Nanobody mutations against Pseudomonas profilin

The target is profilin from Pseudomonas, in a sequence that may be one domain of it: MSWQAYVDNNLVGTGFVSQGAILGLDGSTWASSPGLCIAPDQIKPVADGLAGILDLGELLKKGLTVNFKKYLVVSPPDSKIITGRGYGDGIVITKTKHSIIVGFHYDSMAPGKCASAVEKLADELIELGY
The starting design is a nanobody, numbered sequentially along its chain: QVQLVESGGGLVQAGGSLKVSCAASGRTFSDLNLAWFRQAPGKEREFVSGINWLGTTHYADSVKGRFTISRDNTKNTVSLQMDSLKPEDTAVYYCAANDKDKVHILKKEYLDYWGQGTQVTVSS

Here is the predicted structure of the unmutated complex.
């Protein structure tokens, strides 16, 4: 199974994720849904915040820009999963030992189900040594 | 395509050490996941150890603590240092690879490129 198959099947294929991506901790894209453009400088600070290298509270106040859209962080500062609200959609981000997993969802989708799909994939990758 | 050539096999006494190496050519080596498999007579080819493009290592339970995999991206080689060898380690050892866009290296079916193998024989 390729990285792209994980995005297509285990994120988007759940029906609770509109677009998804898996990235390295350096911010490089391993796989993504078509049309996403997630730059390393957009996503590395989020991963660093999740790892405790950066103060996640500062990220919450500033919000984040991913794929040329701004998201207001709505998750608690001690959460292992970052959730954000944008205009017409939401974002969910978590990290594993070696990767960052990103899921987007429309406002009409259940944010909790998107987060569960992202978390389930993260657990699978952790078990594989990622 | 990728060409893989193993070397370093031979006869060694039980409790001894041996290092096998695999040279890769034909593609950017740093973009490969690498693995060692082995096949004893009458047995299926089985996973021994792997190292992905990130440098993350994996070991079969039967070799953990005795074998060490490493890669040298400047020499385009992957090596398996085998210590505390047992007669049960006697097998043909195969170098195998797939591209970094693949996730799995722990089963022979996931590997796209294979070397010819090198014989390792451990005598009592």
């Amino acid at each position: 199974m390729s990285w792209q198959a994980y995005v297509d099947n285990n994120l988007v294929g759940t029906g609770f994720v509109s677009q998804g991506a898996i990235l390295g901790l350096d911010g490089s894209t391993w796989a993504s849904s078509p049309g996403l453009c997630i730059a390393p400088d957009q996503i590395k600070p989020v991963a660093d915040g999740l790892a405790g290298i950066l103060d996640l509270g500062e990220l919450l106040k500033k919000g984040l820009t991913v794929n040329f859209k701004k998201y207001l962080v709505v998750s608690p500062p001690d959460s292992k999963i970052i959730t954000g609200r944008g205009y017409g959609d939401g974002i969910v981000i978590t990290k594993t030992k070696h990767s960052i997993i990103v899921g987007f969802h429309y406002d009409s989708m259940a944010p909790g189900k998107c987060a569960s799909a992202v978390e389930k994939l993260a657990d699978e990758l952790i078990e594989l040594g990622y | 395509q990728v060409q893989l050539v193993e070397s370093g096999g031979g006869l060694v006494q039980a409790g001894g050490s041996l290092k096998v190496s695999c040279a890769a050519s034909g593609r950017t080596f740093s973009d490969l996941n690498l693995a060692w498999f082995r096949q004893a007579p009458g047995k299926e080819r089985e996973f021994v150890s792997g190292i992905n493009w990130l440098g993350t290592t994996h070991y079969a339970d039967s070799v953990k603590g005795r074998f060490t995999i490493s890669r040298d991206n400047t020499k385009n080689t992957v090596s398996l240092q085998m210590d505390s060898l047992k007669p049960e380690d006697t097998a043909v050892y195969y170098c195998a690879a797939n591209d970094k866009d693949k996730v799995h290296i722990l089963k022979k079916e996931y590997l796209d490129y294979w070397g010819q193998g090198t014989q390792v024989t451990v005598s009592s």
Every structure and binding verdict here comes from computed prediction, not from measurement.

1. Is W53P, a mutation in the binder's CDR2, expected to be affinity-enhancing or affinity-reducing against the starting design, the first running best? Prediction: strongly reducing, so the start stays the running best. W53 packs on the target's W3, W30 and Y130. With P53 the model finds no binding pose it can trust. A likely reason is that proline is small and has no aromatic ring to set against those three aromatic residues.

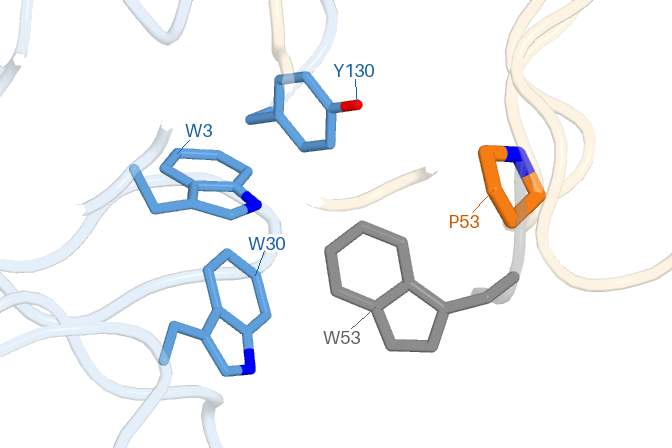
W53P in close-up, with the old side chain gray, the new one orange, and target residues W3, W30 and Y130 blue. Throughout, dashed lines are the polar contacts of just the one model drawn; some don't hold up in repeat predictions, and the text doesn't count them.

2. Could I trouble you to assess whether W53V, at the same CDR2 position, turns this binder into a better or a worse binder? Prediction: a much worse binder, and the running best is unchanged. Valine is hydrophobic, as tryptophan is, yet the model again loses any dependable placement against W3, W30 and Y130. This suggests that greasiness alone is not enough here, and that the size and aromaticity of W53 matter too.

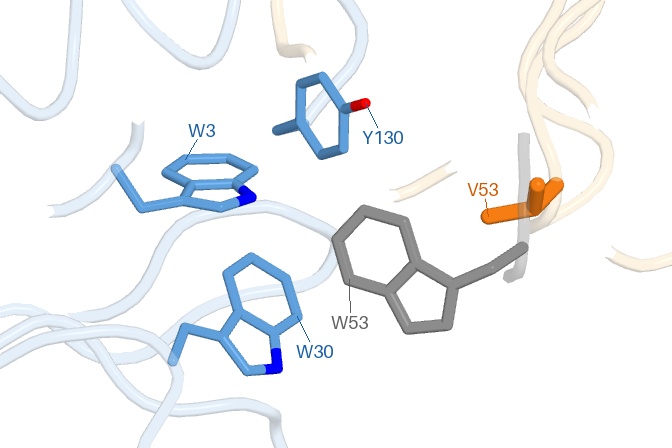
W53V in close-up, with target residues W3, W30 and Y130.

3. Could you please describe how the N52Y/L54R candidate, with two CDR2 mutations, fares against the target compared with the running best? Prediction: it fares far worse and is not carried forward. Before the change, N52 hydrogen-bonds to the target's Y130, while L54 packs on W30, H98 and Y130. Afterwards neither Y52 nor R54 has a reliably modelled position. Putting a charged arginine where a hydrophobic side chain sat is a plausible cause, but the two mutations came together and the blame cannot be divided.

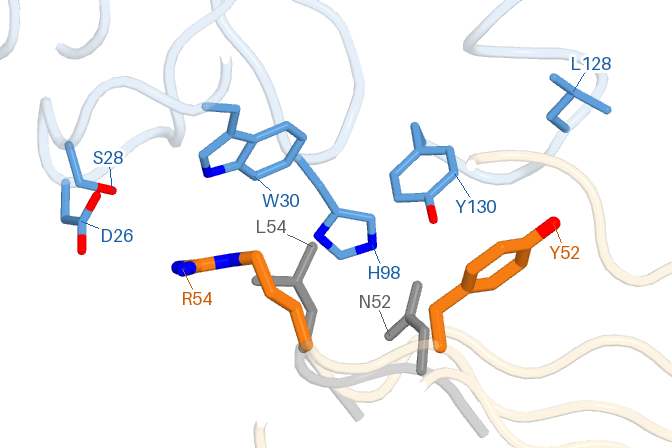
N52Y and L54R in close-up, with target residues D26, S28, W30, H98, L128 and Y130.

4. Would the binder hold onto the target more firmly with W53Y, which keeps an aromatic ring at this CDR2 position? Prediction: no, far less firmly, and the starting design remains the running best. W53 covers W3, W30 and Y130, and with Y53 the model cannot place the binder with confidence. Tyrosine is aromatic but smaller than tryptophan and carries a polar hydroxyl, so the site probably needs the full breadth of the larger ring system.

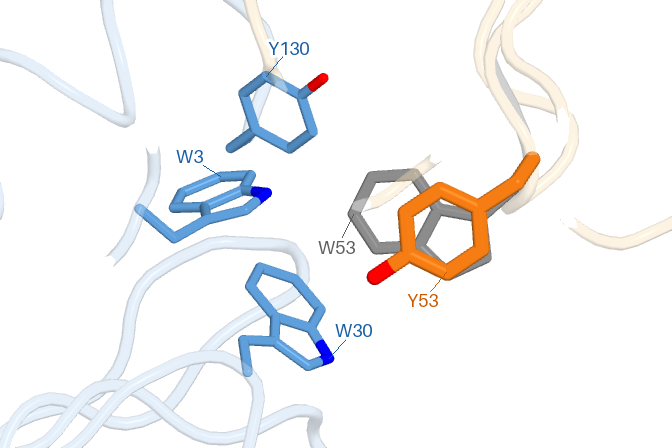
W53Y in close-up, the variant laid onto the earlier design's pose, with target residues W3, W30 and Y130.

5. Does W53Y/V103T, which pairs that CDR2 mutation with one in CDR3, cost us anything in binding to the target? Prediction: yes, a great deal of binding is lost, and the running best stands. V103 pairs backbone to backbone with the target's M1 and packs on S2, W3, Y6 and Y130. No trustworthy pose remains for either new residue. W53Y already fails alone, so this candidate says little about V103T itself.

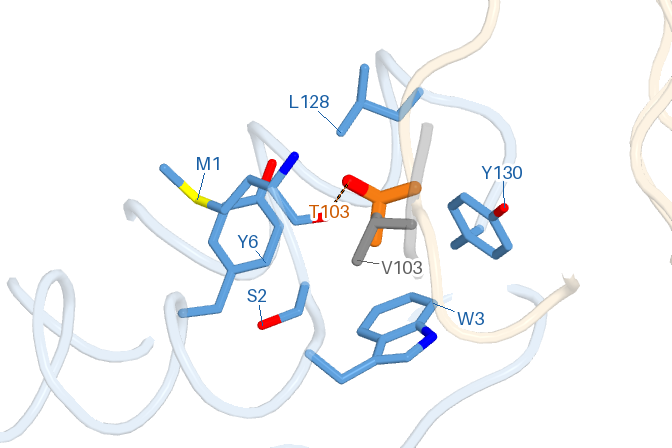
V103T in close-up, with target residues M1, S2, W3, Y6, L128 and Y130.

6. Is L54I, a CDR2 swap between two hydrophobic residues of equal size, expected to be affinity-enhancing or affinity-reducing? Prediction: enhancing, and the L54I design becomes the running best. L54 packs on the target's W30, H98 and Y130, and I54 packs on the same three. The contacts therefore do not explain the gain. Isoleucine's different branching may simply fit the pocket better, though that is only an inference.

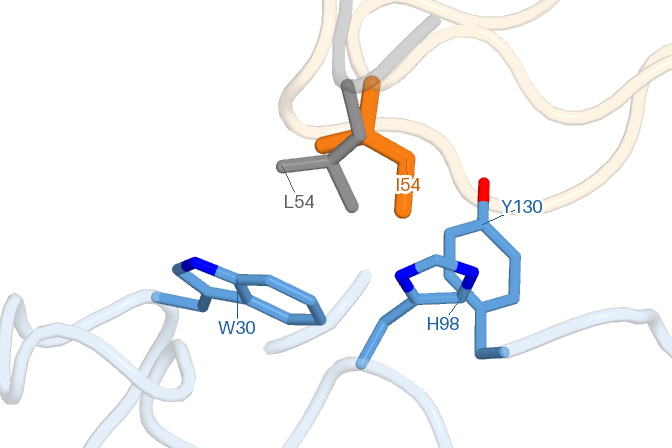
L54I in close-up, with target residues W30, H98 and Y130.

7. Could I trouble you to assess whether N52D, in CDR2, makes a better or a worse binder? Prediction: a much worse one, so the L54I design stays in front. N52 hydrogen-bonds to Y130 and packs on it, whereas D52 leaves the model without a convincing pose. The two side chains are nearly the same size, so the new negative charge is the likeliest problem.

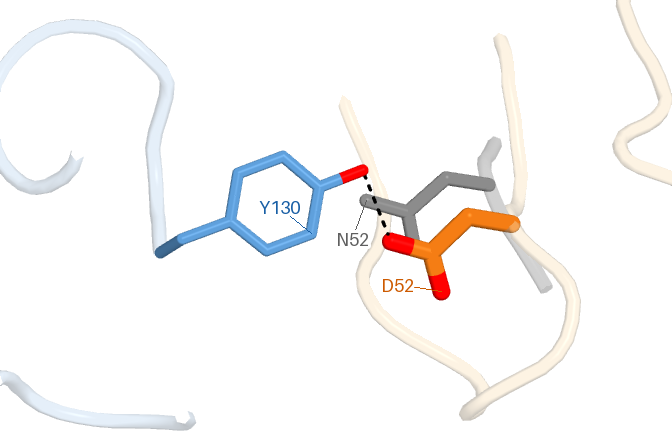
N52D in close-up, with target residue Y130.

8. Could you please describe how T56Q, a longer polar side chain in CDR2, fares compared with the running best? Prediction: it fares worse, and the running best is kept. T56 hydrogen-bonds to the backbone of the target's G129 and packs on that residue, and Q56 does both as well. V103 even gains a backbone hydrogen bond to Y130. Nothing in these contacts accounts for the loss.

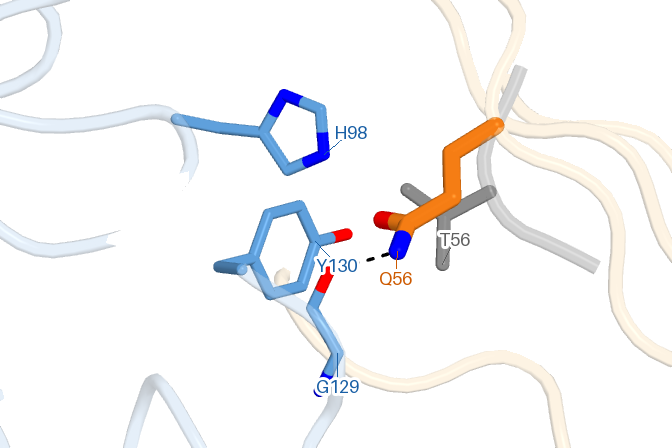
T56Q in close-up, with target residues H98, G129 and Y130.

9. Would I54T, which puts a more polar residue at the CDR2 position changed earlier, let the binder hold on more firmly? Prediction: no, less firmly, and I54 stays. I54 packs on W30, H98 and Y130, while T54 reaches only W30. Around it, N52 stops packing on Y130, and T56 trades its hydrogen bond and packing at G129 for packing on H98. H58 now packs on G129, and V103 gains a backbone hydrogen bond to Y130. Threonine is less hydrophobic than isoleucine, which fits the weaker cover over this greasy patch.

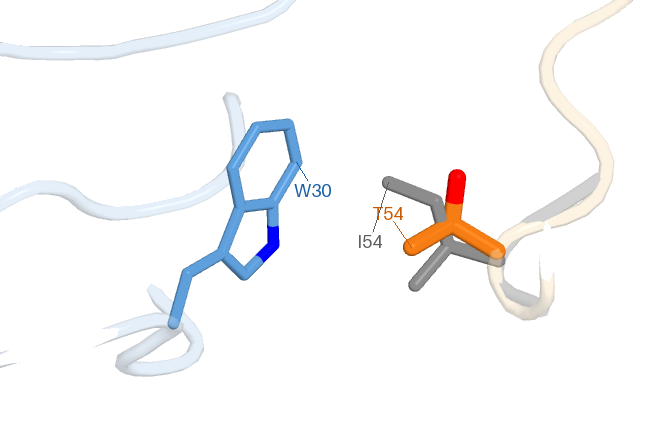
I54T in close-up, the old binder laid onto the new pose, with target residue W30.

10. Does T56S, a CDR2 mutation that trims one methyl group, cost us anything in binding? Prediction: no, it gains binding, and this candidate becomes the running best. S56 keeps T56's hydrogen bond to the backbone of G129 and its packing there, and adds a hydrogen bond to H98. Elsewhere N52 hydrogen-bonds to the backbone of G129, and H104 packs on Y6. The smaller side chain may let the binder settle more closely.

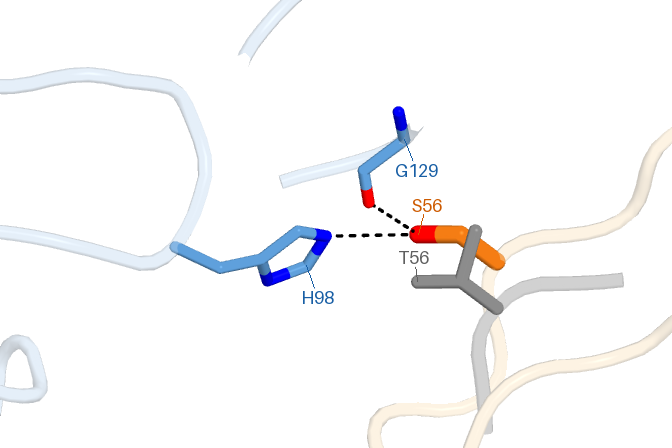
T56S in close-up, with target residues H98 and G129.

11. Is S56L, which swaps that CDR2 hydroxyl for a hydrophobic side chain, expected to be enhancing or reducing? Prediction: neither; it is about level, and S56 is retained. S56 hydrogen-bonds to H98 and the backbone of G129, while L56 gives up both bonds and packs on H98, G129 and Y130. N52 moves its hydrogen bond from G129's backbone to Y130 and no longer packs on Y130, and W53 packs on W3 instead of Y130. The added hydrophobic contact may roughly offset the lost polar ones.

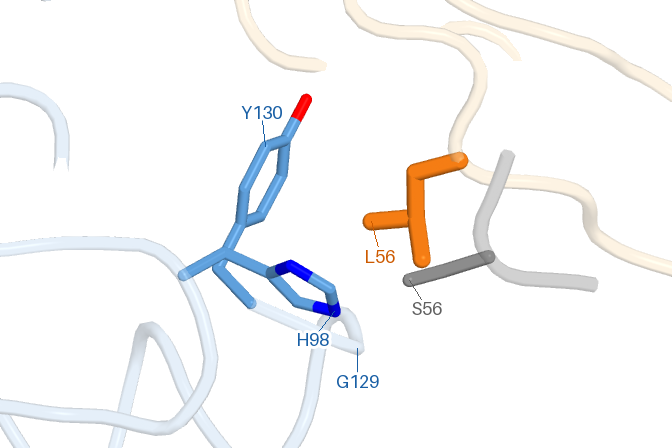
S56L in close-up, with target residues H98, G129 and Y130.

12. Could I trouble you to assess whether D101P/V103P, two prolines in CDR3, gives a better or a worse binder? Prediction: a worse binder, so the T56S design remains the running best. P101 keeps D101's backbone pairing with the target's W3. P103 loses V103's backbone pairing with M1 and its packing on Y6, but still packs on S2, W3 and Y130. N33 gains a hydrogen bond to Y130, and H58 shifts its own from the backbone of L128 to that of E127. Two prolines may stiffen the loop unfavorably, but the candidate cannot show which one matters.

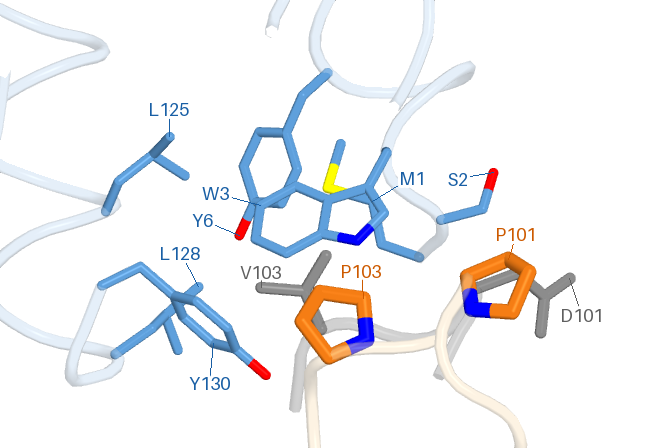
D101P and V103P in close-up, with target residues M1, S2, W3, Y6, L125, L128 and Y130.

13. Could you please describe how V103F, a large aromatic in CDR3, fares compared with the running best? Prediction: it fares far worse and is dropped. F103 packs on everything V103 did, S2, W3, Y6 and Y130, and on M1 and L128 besides. However, the backbone pairing with M1 disappears, and H104 loses both its hydrogen bond to Y6 and its packing there. The ring's bulk probably crowds its surroundings, so wider contact does not mean better predicted binding.

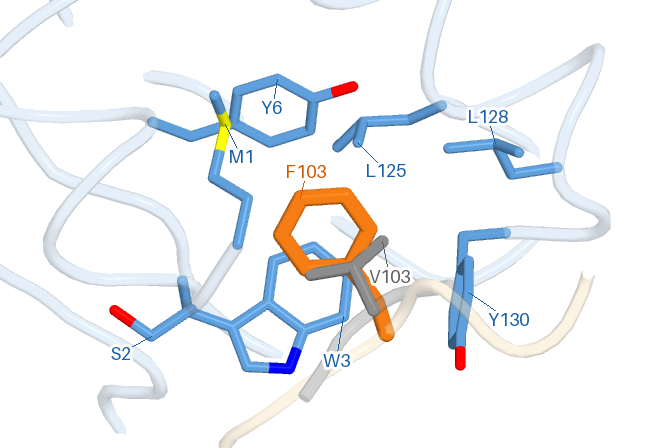
V103F in close-up, with target residues M1, S2, W3, Y6, L125, L128 and Y130.

14. Would L34F/V103P, one mutation in CDR1 and one in CDR3, make the binder hold on more firmly? Prediction: yes, more firmly, and this candidate becomes the running best. Residue 34 has no lasting contact with the target before or after. P103 gives up the backbone pairing with M1 but keeps V103's packing on S2, W3, Y6 and Y130. L106 newly packs on L128, while H58 loses its hydrogen bond to L128's backbone and H104 its hydrogen bond and packing at Y6. The contacts do not settle the cause, and the gain belongs to the pair.

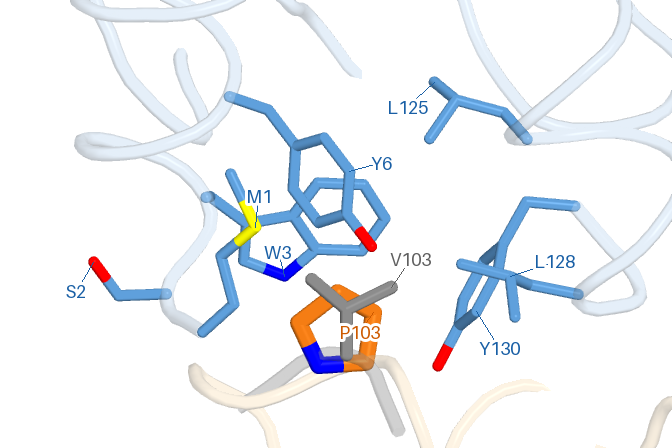
V103P in close-up, with target residues M1, S2, W3, Y6, L125, L128 and Y130.

15. Does N52D, tried again in CDR2 on this newer background, cost us anything in binding? Prediction: yes, much binding is lost, and N52 stays. Here N52 hydrogen-bonds to the backbone of G129 and packs on Y130, and with D52 the model once more has no pose to rely on. As before, a negative charge in place of a neutral amide is the likely culprit.

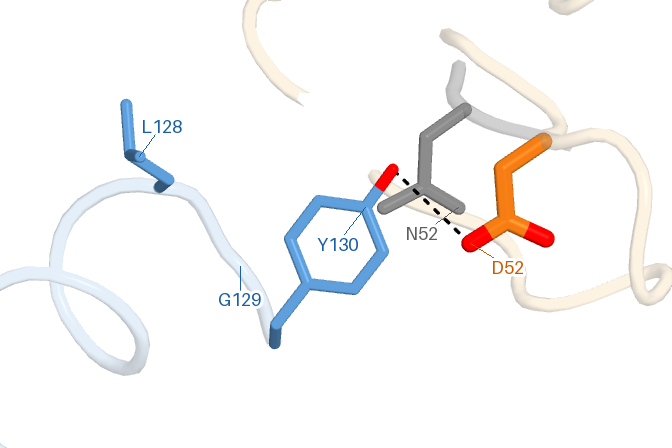
N52D in close-up, with target residues L128, G129 and Y130.

16. Is K100P, in CDR3, expected to be affinity-enhancing or affinity-reducing? Prediction: strongly reducing, so the running best does not change. K100 makes a backbone hydrogen bond to the target's W3, but P100 is left with only a marginal touch on that residue. P103 picks up packing on L128, which evidently does not compensate. Proline's backbone is less able to hydrogen-bond, which fits the loss.

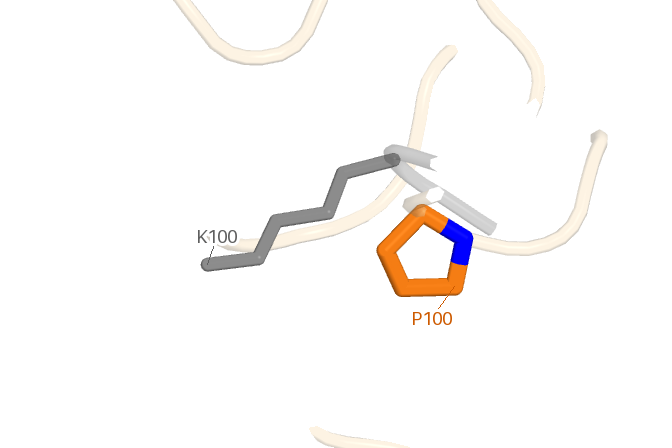
K100P in close-up, with no target residue near enough to be drawn.

17. Could I trouble you to assess whether D101S, in CDR3, makes a better or a worse binder? Prediction: a worse one, and D101 is kept. S101 preserves the backbone pairing with W3. H58 gains a hydrogen bond to L128's backbone, and H104 regains its hydrogen bond and packing at Y6, while L106 lets go of L128. Losing the aspartate's negative charge may matter, but the contacts do not show how.

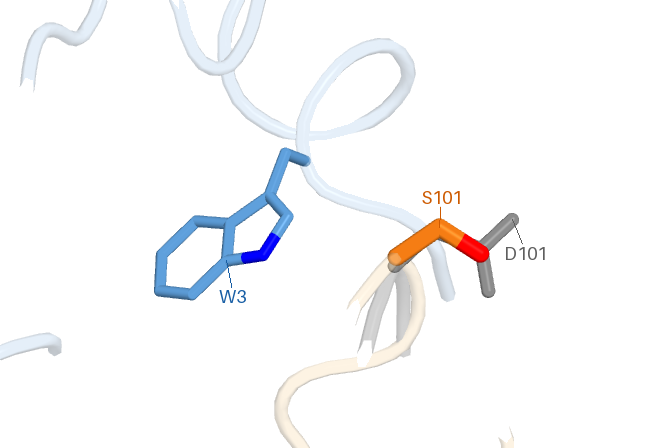
D101S in close-up, with target residue W3.

18. Could you please describe how S56N, an amide in CDR2, fares compared with the running best? Prediction: it fares far worse, and S56 stays. N56 keeps the hydrogen bond to G129's backbone and adds a hydrogen bond and packing at H98, but no longer packs on G129. H58 now packs on G129 and hydrogen-bonds to L128's backbone, and P103 replaces L106 in packing on L128. These contacts look no poorer, so the size of the drop remains unexplained.

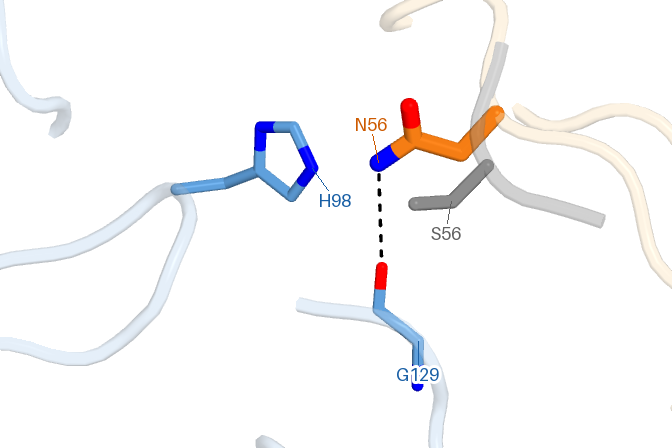
S56N in close-up, with target residues H98 and G129.

The overall best is the L34F/V103P candidate from question 14, which also carries L54I and T56S and is predicted to bind far better than the start: QVQLVESGGGLVQAGGSLKVSCAASGRTFSDLNFAWFRQAPGKEREFVSGINWIGSTHYADSVKGRFTISRDNTKNTVSLQMDSLKPEDTAVYYCAANDKDKPHILKKEYLDYWGQGTQVTVSS

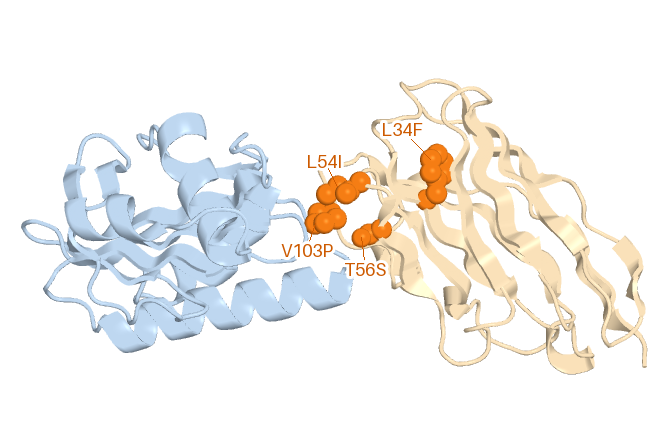
The whole final complex, target pale blue and binder pale orange, with the side chains that differ from the start as orange spheres.

What does this target want from a binder? The predictions favor a broad aromatic at position 53, set against W30 and Y130: tryptophan stays, and proline, valine and tyrosine all fail badly. Position 52 favors neutral asparagine; aspartate fails on two backgrounds, and tyrosine fails alongside L54R. Position 54 wants a branched hydrophobic side chain over W30, H98 and Y130, with isoleucine ahead of leucine and threonine behind; arginine fails, though only in a pair. Position 56 favors a small hydroxyl near G129. Serine beats threonine and leucine draws level with serine, but the amides are best avoided.

In CDR3, K100 and D101 meet W3 through their backbones. Proline at 100 is strongly disfavored, serine at 101 is worse, and proline at 101 appears only in a losing pair. Position 103 favors a compact side chain against S2, W3, Y6 and Y130 and rejects phenylalanine. Proline there belongs to one better pair and one worse pair, so its own value, like that of L34F, stays open.